User: The target is the probable calcium-binding protein CML29 from flowering plants, or possibly one domain of it: MADATEKAEHDRIFKKFDANGDGKISAAELEEALKTLGSVTADDVKRMMAEIDTDGDGNISYQEFTDFAGANRGLMKDVAKIF

The starting minibinder is: PSRILRRDMRIAKRFKRRLERLERKIMKTRSKNLYMQRLILMMVLIHIMKLIRELMKRGASKREVREVERKLKILERLIEELEREVEEAMRRSQ

This is the structural model for those sequences.
Amino acid sequence: MADATEKAEHDRIFKKFDANGDGKISAAELEEALKTLGSVTADDVKRMMAEIDTDGDGNISYQEFTDFAGANRGLMKDVAKIF
Amino acid sequence: PSRILRRDMRIAKRFKRRLERLERKIMKTRSKNLYMQRLILMMVLIHIMKLIRELMKRGASKREVREVERKLKILERLIEELEREVEEAMRRSQ
């Protein structure tokens, strides 16, 4: 019961980040999102992705996201209340 | 409502600065989890800032203003939690 609802919430949140629908969160999507903040450079985005991106393809995979979400359920529950 | 939303945008910009200050601290921890937490909170902040801008352009109901403020309160708590986790992680990595 809770697992299915929780998975649906995590999937909904991931879709907010995966603007092009390819099952990954890309550096390009992150850069566009950060334009509204006005103080983050392309180098900042590259550094951030380098620390997260375990397979080196410039993306955060669905699996990496779901592993993170499962380890951080309290955070994800609160994030779901915002989205 | 217009004055309240301008205040809310100033609050969001302060949250932006708090999250930006965490980048260097998180780099010292080398924790992928903390990097991902910061990324998620930055994306949440962007959502809220875009919402505030839209409401300032078209006008907002009292309910919509309350929703912005509810979202900001949740985000503030999440930022505080991240800041505490980062400080704890930095003590371990020394």

Where do they meet?

Model: The structures and binding effects here are model predictions, so experiments might show something different. The binder's second helix lies along a largely hydrophobic surface, placing Met36, Leu39, Ile40, Met43 and Val44 among the target's Phe17, Leu30, Ile52, Phe68, Val79 and Ile82. Binder residues Met42, Leu45 and Ile46 gather around Leu37 in a target loop, which the first helix also reaches. The third helix runs past the target's Asp78, Lys81 and Ile82.

User: Tell me whether Leu45→Val affects predicted binding.

Model: It seems to: predicted binding weakens, so the starting design remains the running best. Leu45, on the second helix, rests against the target's Leu37, while valine makes no lasting target contact. The shorter side chain probably cannot span the gap.

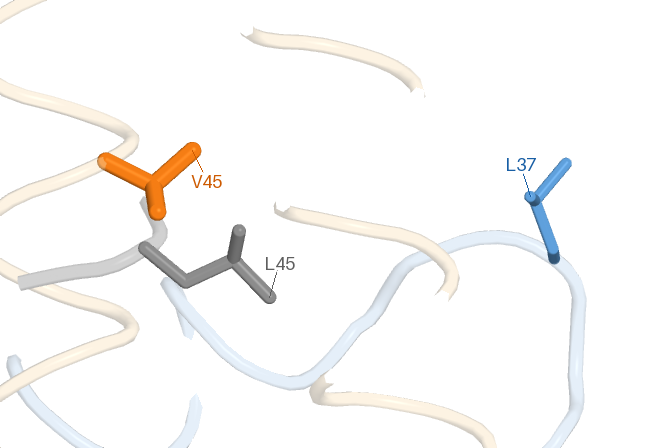
Leu45→Val beside target Leu37, with the old side chain gray, the new one orange and the target's residues blue. These views use one predicted model apiece and draw its polar contacts as dashes; the text counts only contacts that most of the models share.

User: Is the Val44→Trp mutant predicted to bind less well than the running best?

Model: Yes, it is expected to bind far less well. Val44 nestles among the target's Val79, Ile82 and Phe83. The mutant cannot be placed reliably on the target, so its contacts are unknown, but the indole ring is plausibly too large for this space.

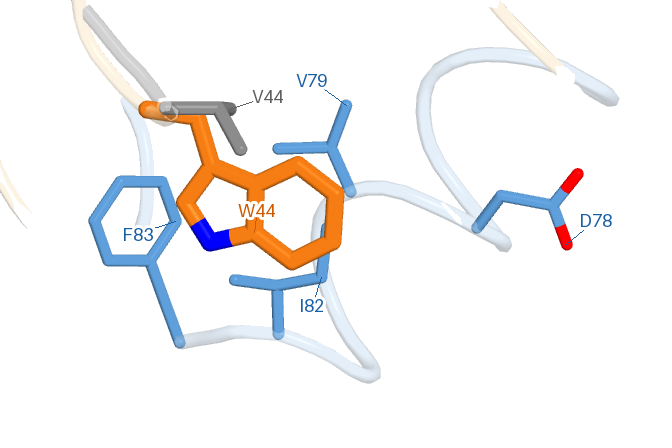
Val44→Trp laid onto the earlier design's pose, with target Asp78, Val79, Ile82 and Phe83.

User: Is Leu39→Arg better, worse or the same as the running best?

Model: Worse, in the prediction. Leu39 touches the target's Leu30. Arginine keeps that contact and also reaches target Met49 and Ile60, but the binder's Glu23 and Lys32 lose their salt bridges. Putting a charge among nonpolar side chains likely costs more than the extra packing returns.

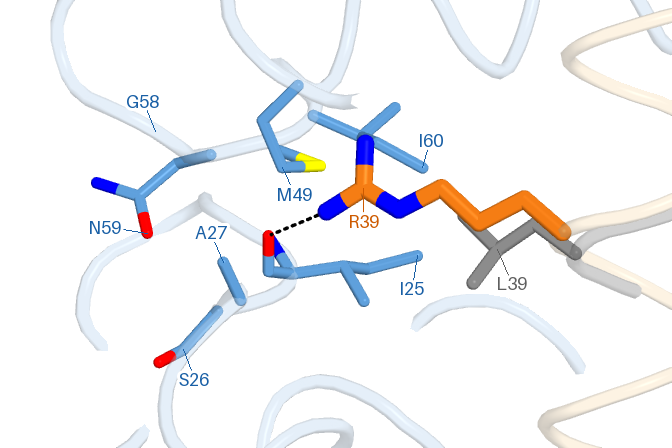
Leu39→Arg with target residues including Ile25, Met49 and Ile60.

User: Is Arg53→Tyr a predicted gain-of-affinity mutation?

Model: No, it reduces computed affinity. Arg53, late in the second helix, hydrogen-bonds to the backbone of the target's Thr36, whereas tyrosine finds no steady partner. The rigid ring may fit poorly beside this loop.

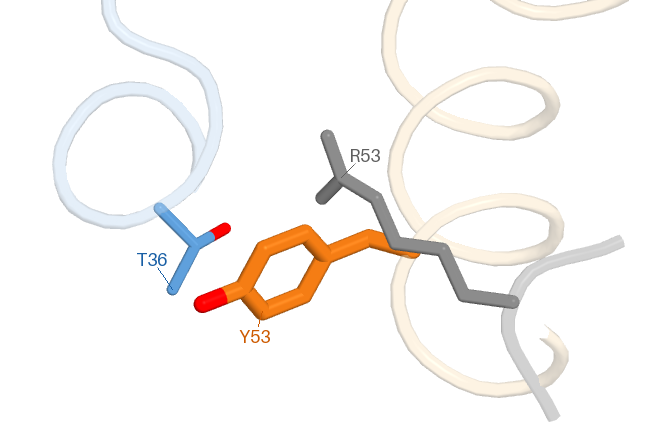
Arg53→Tyr near target Thr36.

User: State whether Asn33→Thr is favourable or unfavourable.

Model: Unfavourable for modelled binding. Asn33, early in the second helix, lies against the target's Phe68 and hydrogen-bonds to its Asn72. Threonine only grazes both, suggesting that its hydroxyl cannot reach as far as the amide does.

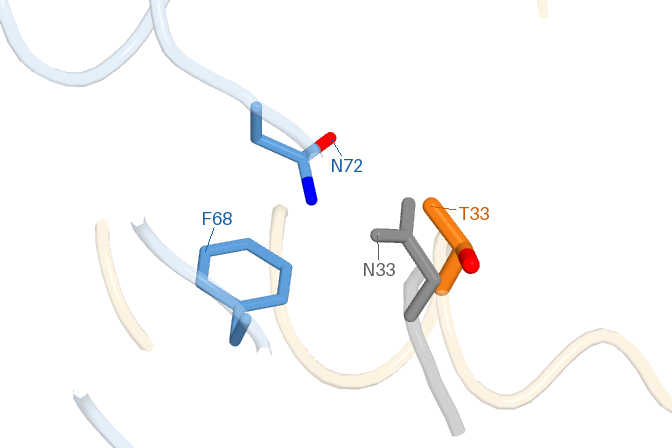
Asn33→Thr with target Phe68 and Asn72.

User: Tell me whether Lys32→Glu affects predicted binding.

Model: It doesn't appear to, and the running best stays. Lys32 forms a salt bridge with the target's Glu64 and meets its Ile52 through packing and a backbone hydrogen bond. Glutamate merely brushes target Glu51 and Ile52, so those lysine interactions seem dispensable.

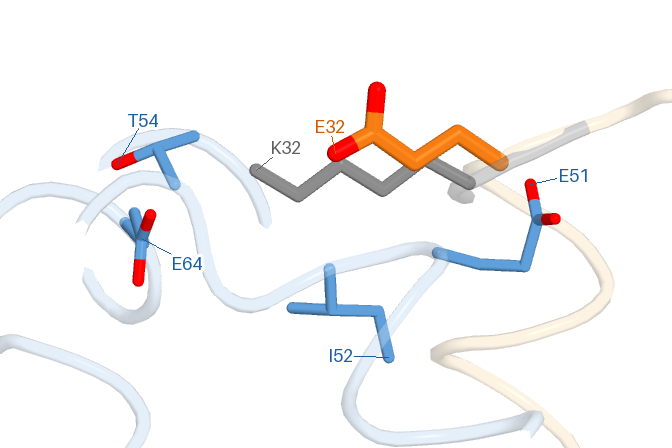
Lys32→Glu with target Glu51, Ile52, Thr54 and Glu64.

User: Does the Arg53→Leu mutant bind less well in the model?

Model: No, it is predicted to bind about as well, and is not adopted. Leucine gives up the hydrogen bond to target Thr36 and hardly reaches Leu37, while the binder's Leu39 gains contact with target Ile60. Losing that bond therefore seems insufficient to explain the tyrosine result.

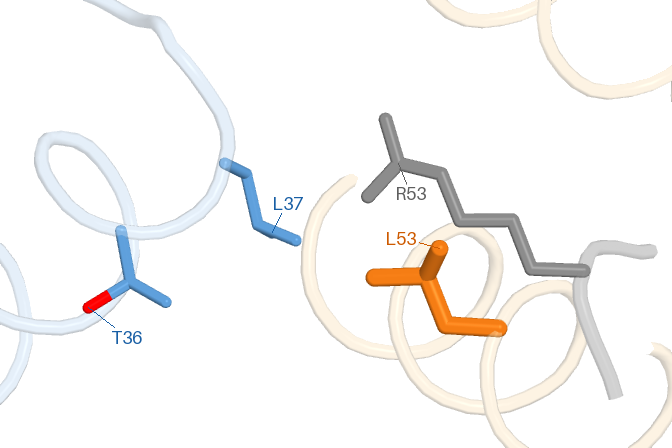
Arg53→Leu near target Thr36 and Leu37.

User: How does Lys32→Tyr compare with the running best: better, worse or the same?

Model: Worse for predicted binding. Tyrosine still leans on the target's Ile52 but loses lysine's hydrogen bond and salt bridge. Glutamate loses these without penalty, so the ring's bulk may be responsible, though the contacts do not settle it.

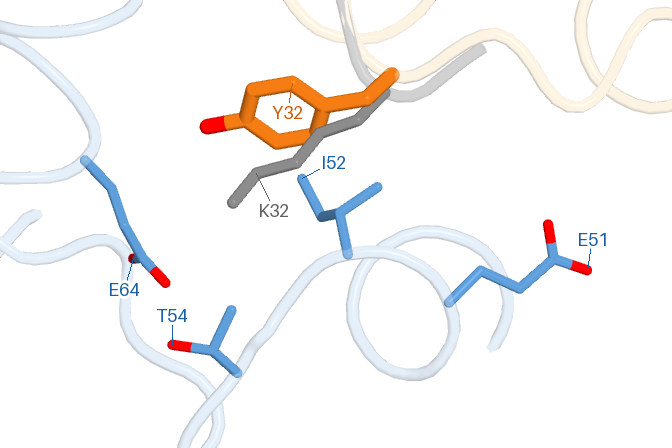
Lys32→Tyr with target Glu51, Ile52, Thr54 and Glu64.

User: Does Tyr35→Arg bring a gain in computed affinity?

Model: No, computed affinity is essentially unchanged, so tyrosine stays. Its ring, on the second helix, lies over the target's Glu51 and Ile52. Arginine lets go of Ile52 but touches Glu51 and hydrogen-bonds to its backbone, perhaps an even trade.

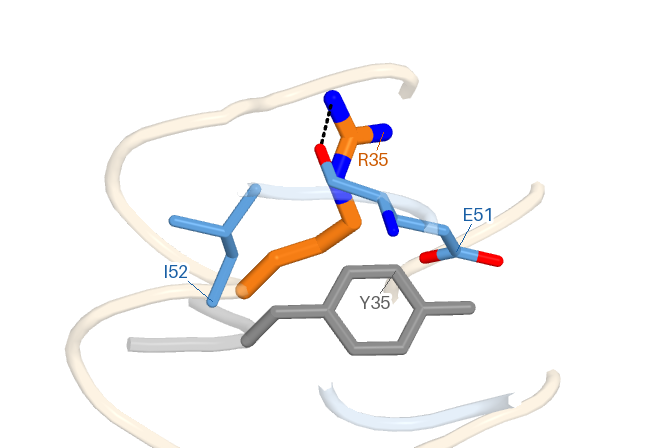
Tyr35→Arg with target Glu51 and Ile52.

User: State whether Ile46→Val is favourable or unfavourable.

Model: Favourable for predicted binding, and this mutant becomes the running best. Valine keeps isoleucine's contacts with the target's Leu34 and Leu37 and adds Thr36, while the binder's Met43 now reaches Leu34 as well. Trimming one carbon may let the helix settle closer to the loop while keeping the contact hydrophobic.

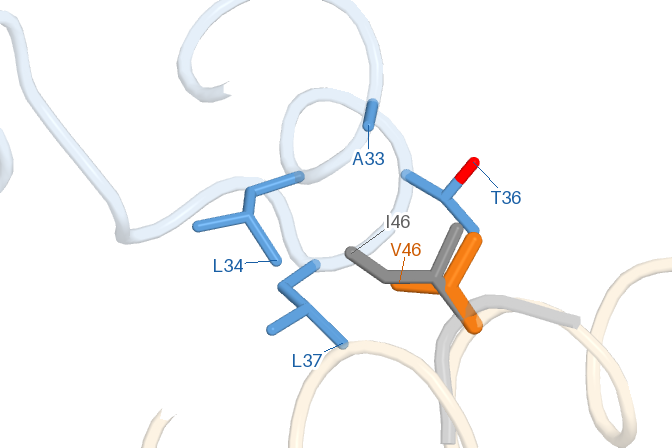
Ile46→Val with target Ala33, Leu34, Thr36 and Leu37.

User: With Val46 in place, tell me whether Arg53→Asp has an effect.

Model: It seems to: predicted binding weakens greatly. Arg53 now only skims the target's Thr36, and aspartate has no stable contact. Farther away, binder Lys32 loses target Ile52 and Thr54, and binder Leu39 loses target Met48. The local change hardly explains so large a drop, though aspartate's charge or its poor suitability for helices could contribute.

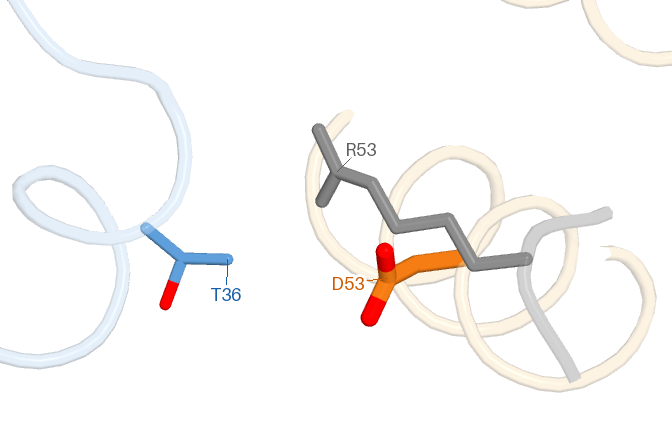
Arg53→Asp near target Thr36.

User: Is the Leu45→Ala mutant expected to bind less well than the running best?

Model: Yes, far less well in the prediction. Alanine's methyl group loses the contact that leucine makes with the target's Leu37. Together with the valine result, this suggests that position 45 needs a side chain long enough to cover that residue.

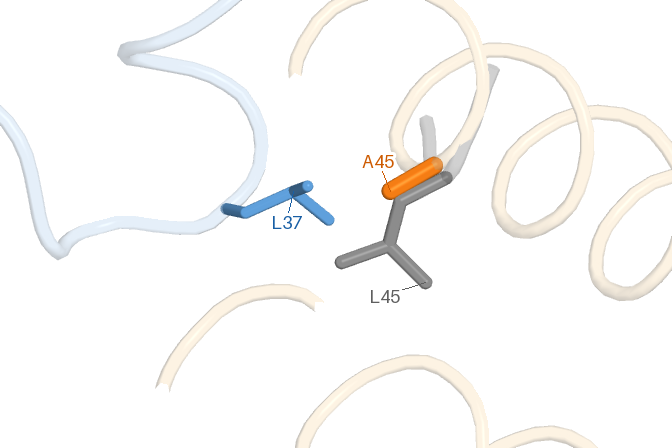
Leu45→Ala beside target Leu37.

User: Is Lys50→Glu better, worse or the same?

Model: About the same for modelled binding, so it is not kept. Lys50, on the second helix, scarcely meets the target's Thr36, while glutamate hydrogen-bonds to it. A bond at the rim competes with water, which may be why it adds so little.

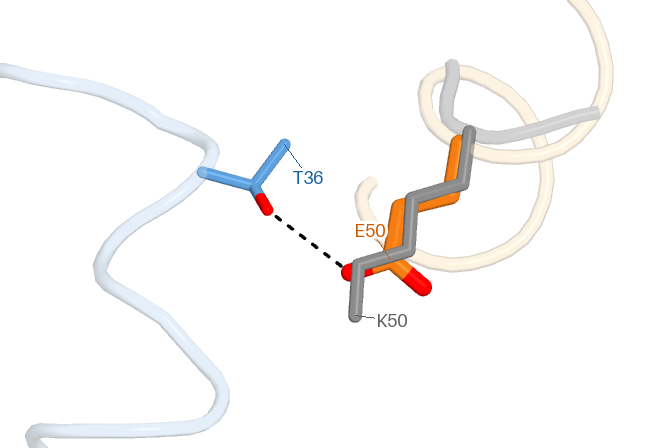
Lys50→Glu near target Thr36.

User: Is Lys16→Glu a predicted gain-of-affinity mutation?

Model: Yes, predicted affinity improves, and Glu16 joins Val46 in the running best. Lys16, on the first helix, touches the target's Leu37 and hydrogen-bonds to its backbone. Glutamate rests against Leu37 and Ser39, bonding to the backbone of Gly38 and Ser39 and to the serine side chain. A carboxylate can accept hydrogen bonds from both backbone NH groups and hydroxyls, which probably suits this target loop.

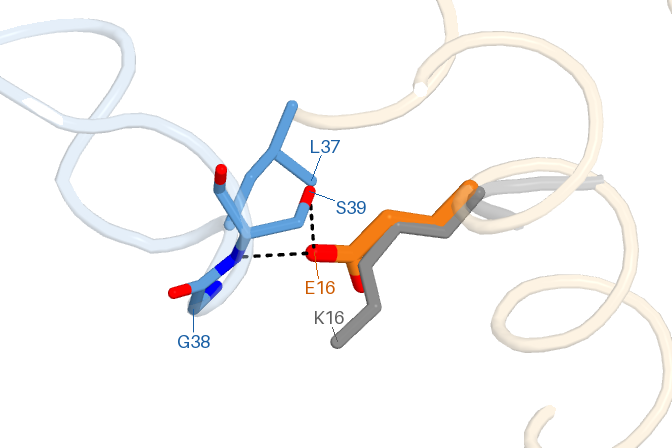
Lys16→Glu with target Leu37, Gly38 and Ser39.

User: State whether Ile40→Val is favourable or unfavourable.

Model: Neither; it looks neutral in the model, and isoleucine stays. Both side chains reach from the second helix to the target's Phe17, Phe68 and Val79, so this hydrophobic patch apparently tolerates a slightly smaller occupant.

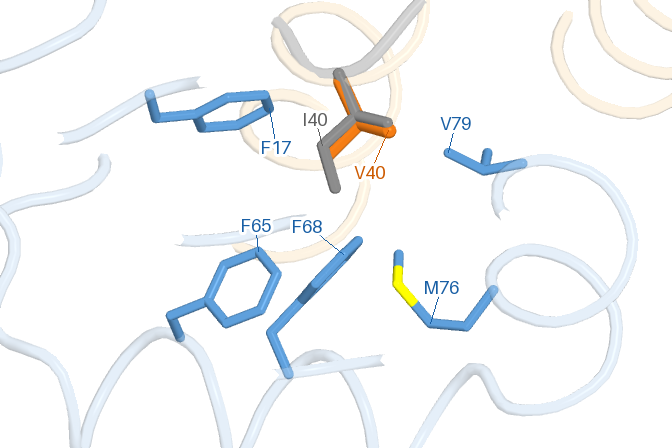
Ile40→Val with target Phe17, Phe65, Phe68, Met76 and Val79.

User: Tell me whether Glu23→Lys affects predicted binding.

Model: It doesn't appear to, so the running best stands. Glu23, on the first helix, pairs with the target's Arg47 but sits near its negatively charged Asp44. Lysine forms a salt bridge with Asp44 instead. With both charges on offer, the reversal seems just to exchange partners.

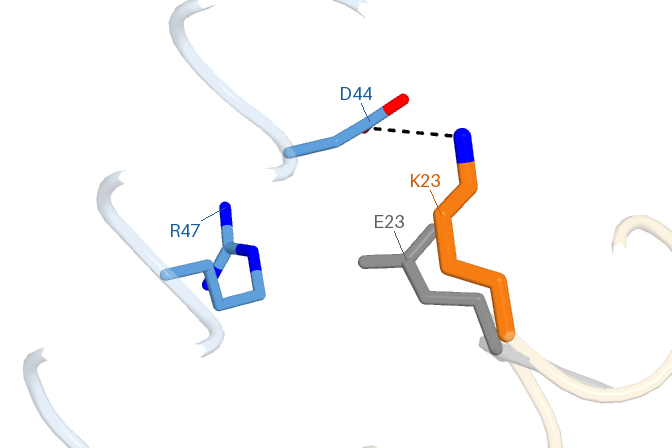
Glu23→Lys with target Asp44 and Arg47.

User: Is the Tyr35→Ile mutant better, worse or the same as the running best?

Model: About the same in predicted binding, and it is not carried forward. Isoleucine covers the target's Met48, Glu51 and Ile52, as tyrosine does in the running best. As with arginine here, the aromatic ring appears unnecessary.

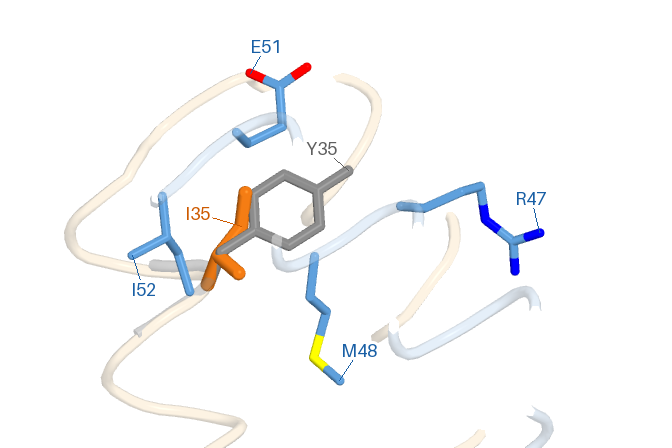
Tyr35→Ile with target Arg47, Met48, Glu51 and Ile52.

User: Which design is best overall?

Model: The Lys16→Glu/Ile46→Val mutant, which has a confidently modelled interface and is predicted to bind far better than the start: PSRILRRDMRIAKRFERRLERLERKIMKTRSKNLYMQRLILMMVLVHIMKLIRELMKRGASKREVREVERKLKILERLIEELEREVEEAMRRSQ

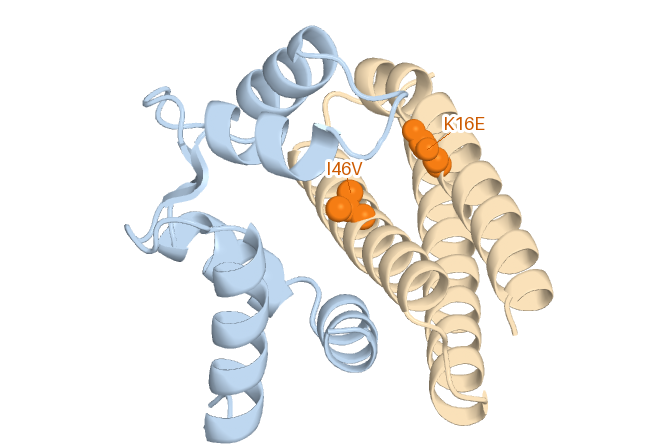
The whole final complex, target pale blue and binder pale orange, with the binder's Glu16 and Val46 side chains as orange spheres.

User: What does this target want from a binder?

Model: The predictions favour a closely fitted hydrophobic face on the second helix. That means leucine at 39, isoleucine or valine at 40, a compact valine at 44, the full reach of leucine at 45, and valine over isoleucine at 46. Around it, they favour Asn33 facing the target's Asn72, and Glu16 accepting hydrogen bonds from the target's Gly38 and Ser39. The binder's Met36, Met42, Met43 and third helix also line the interface, though no mutant tests them.

Binder positions 23, 35 and 50 accept the alternatives tried, as 32 accepts glutamate and 53 leucine, without predicted gain. The predictions argue against arginine at 39, tryptophan at 44, shorter side chains at 45, threonine at 33, tyrosine at 32 or 53, and aspartate at 53.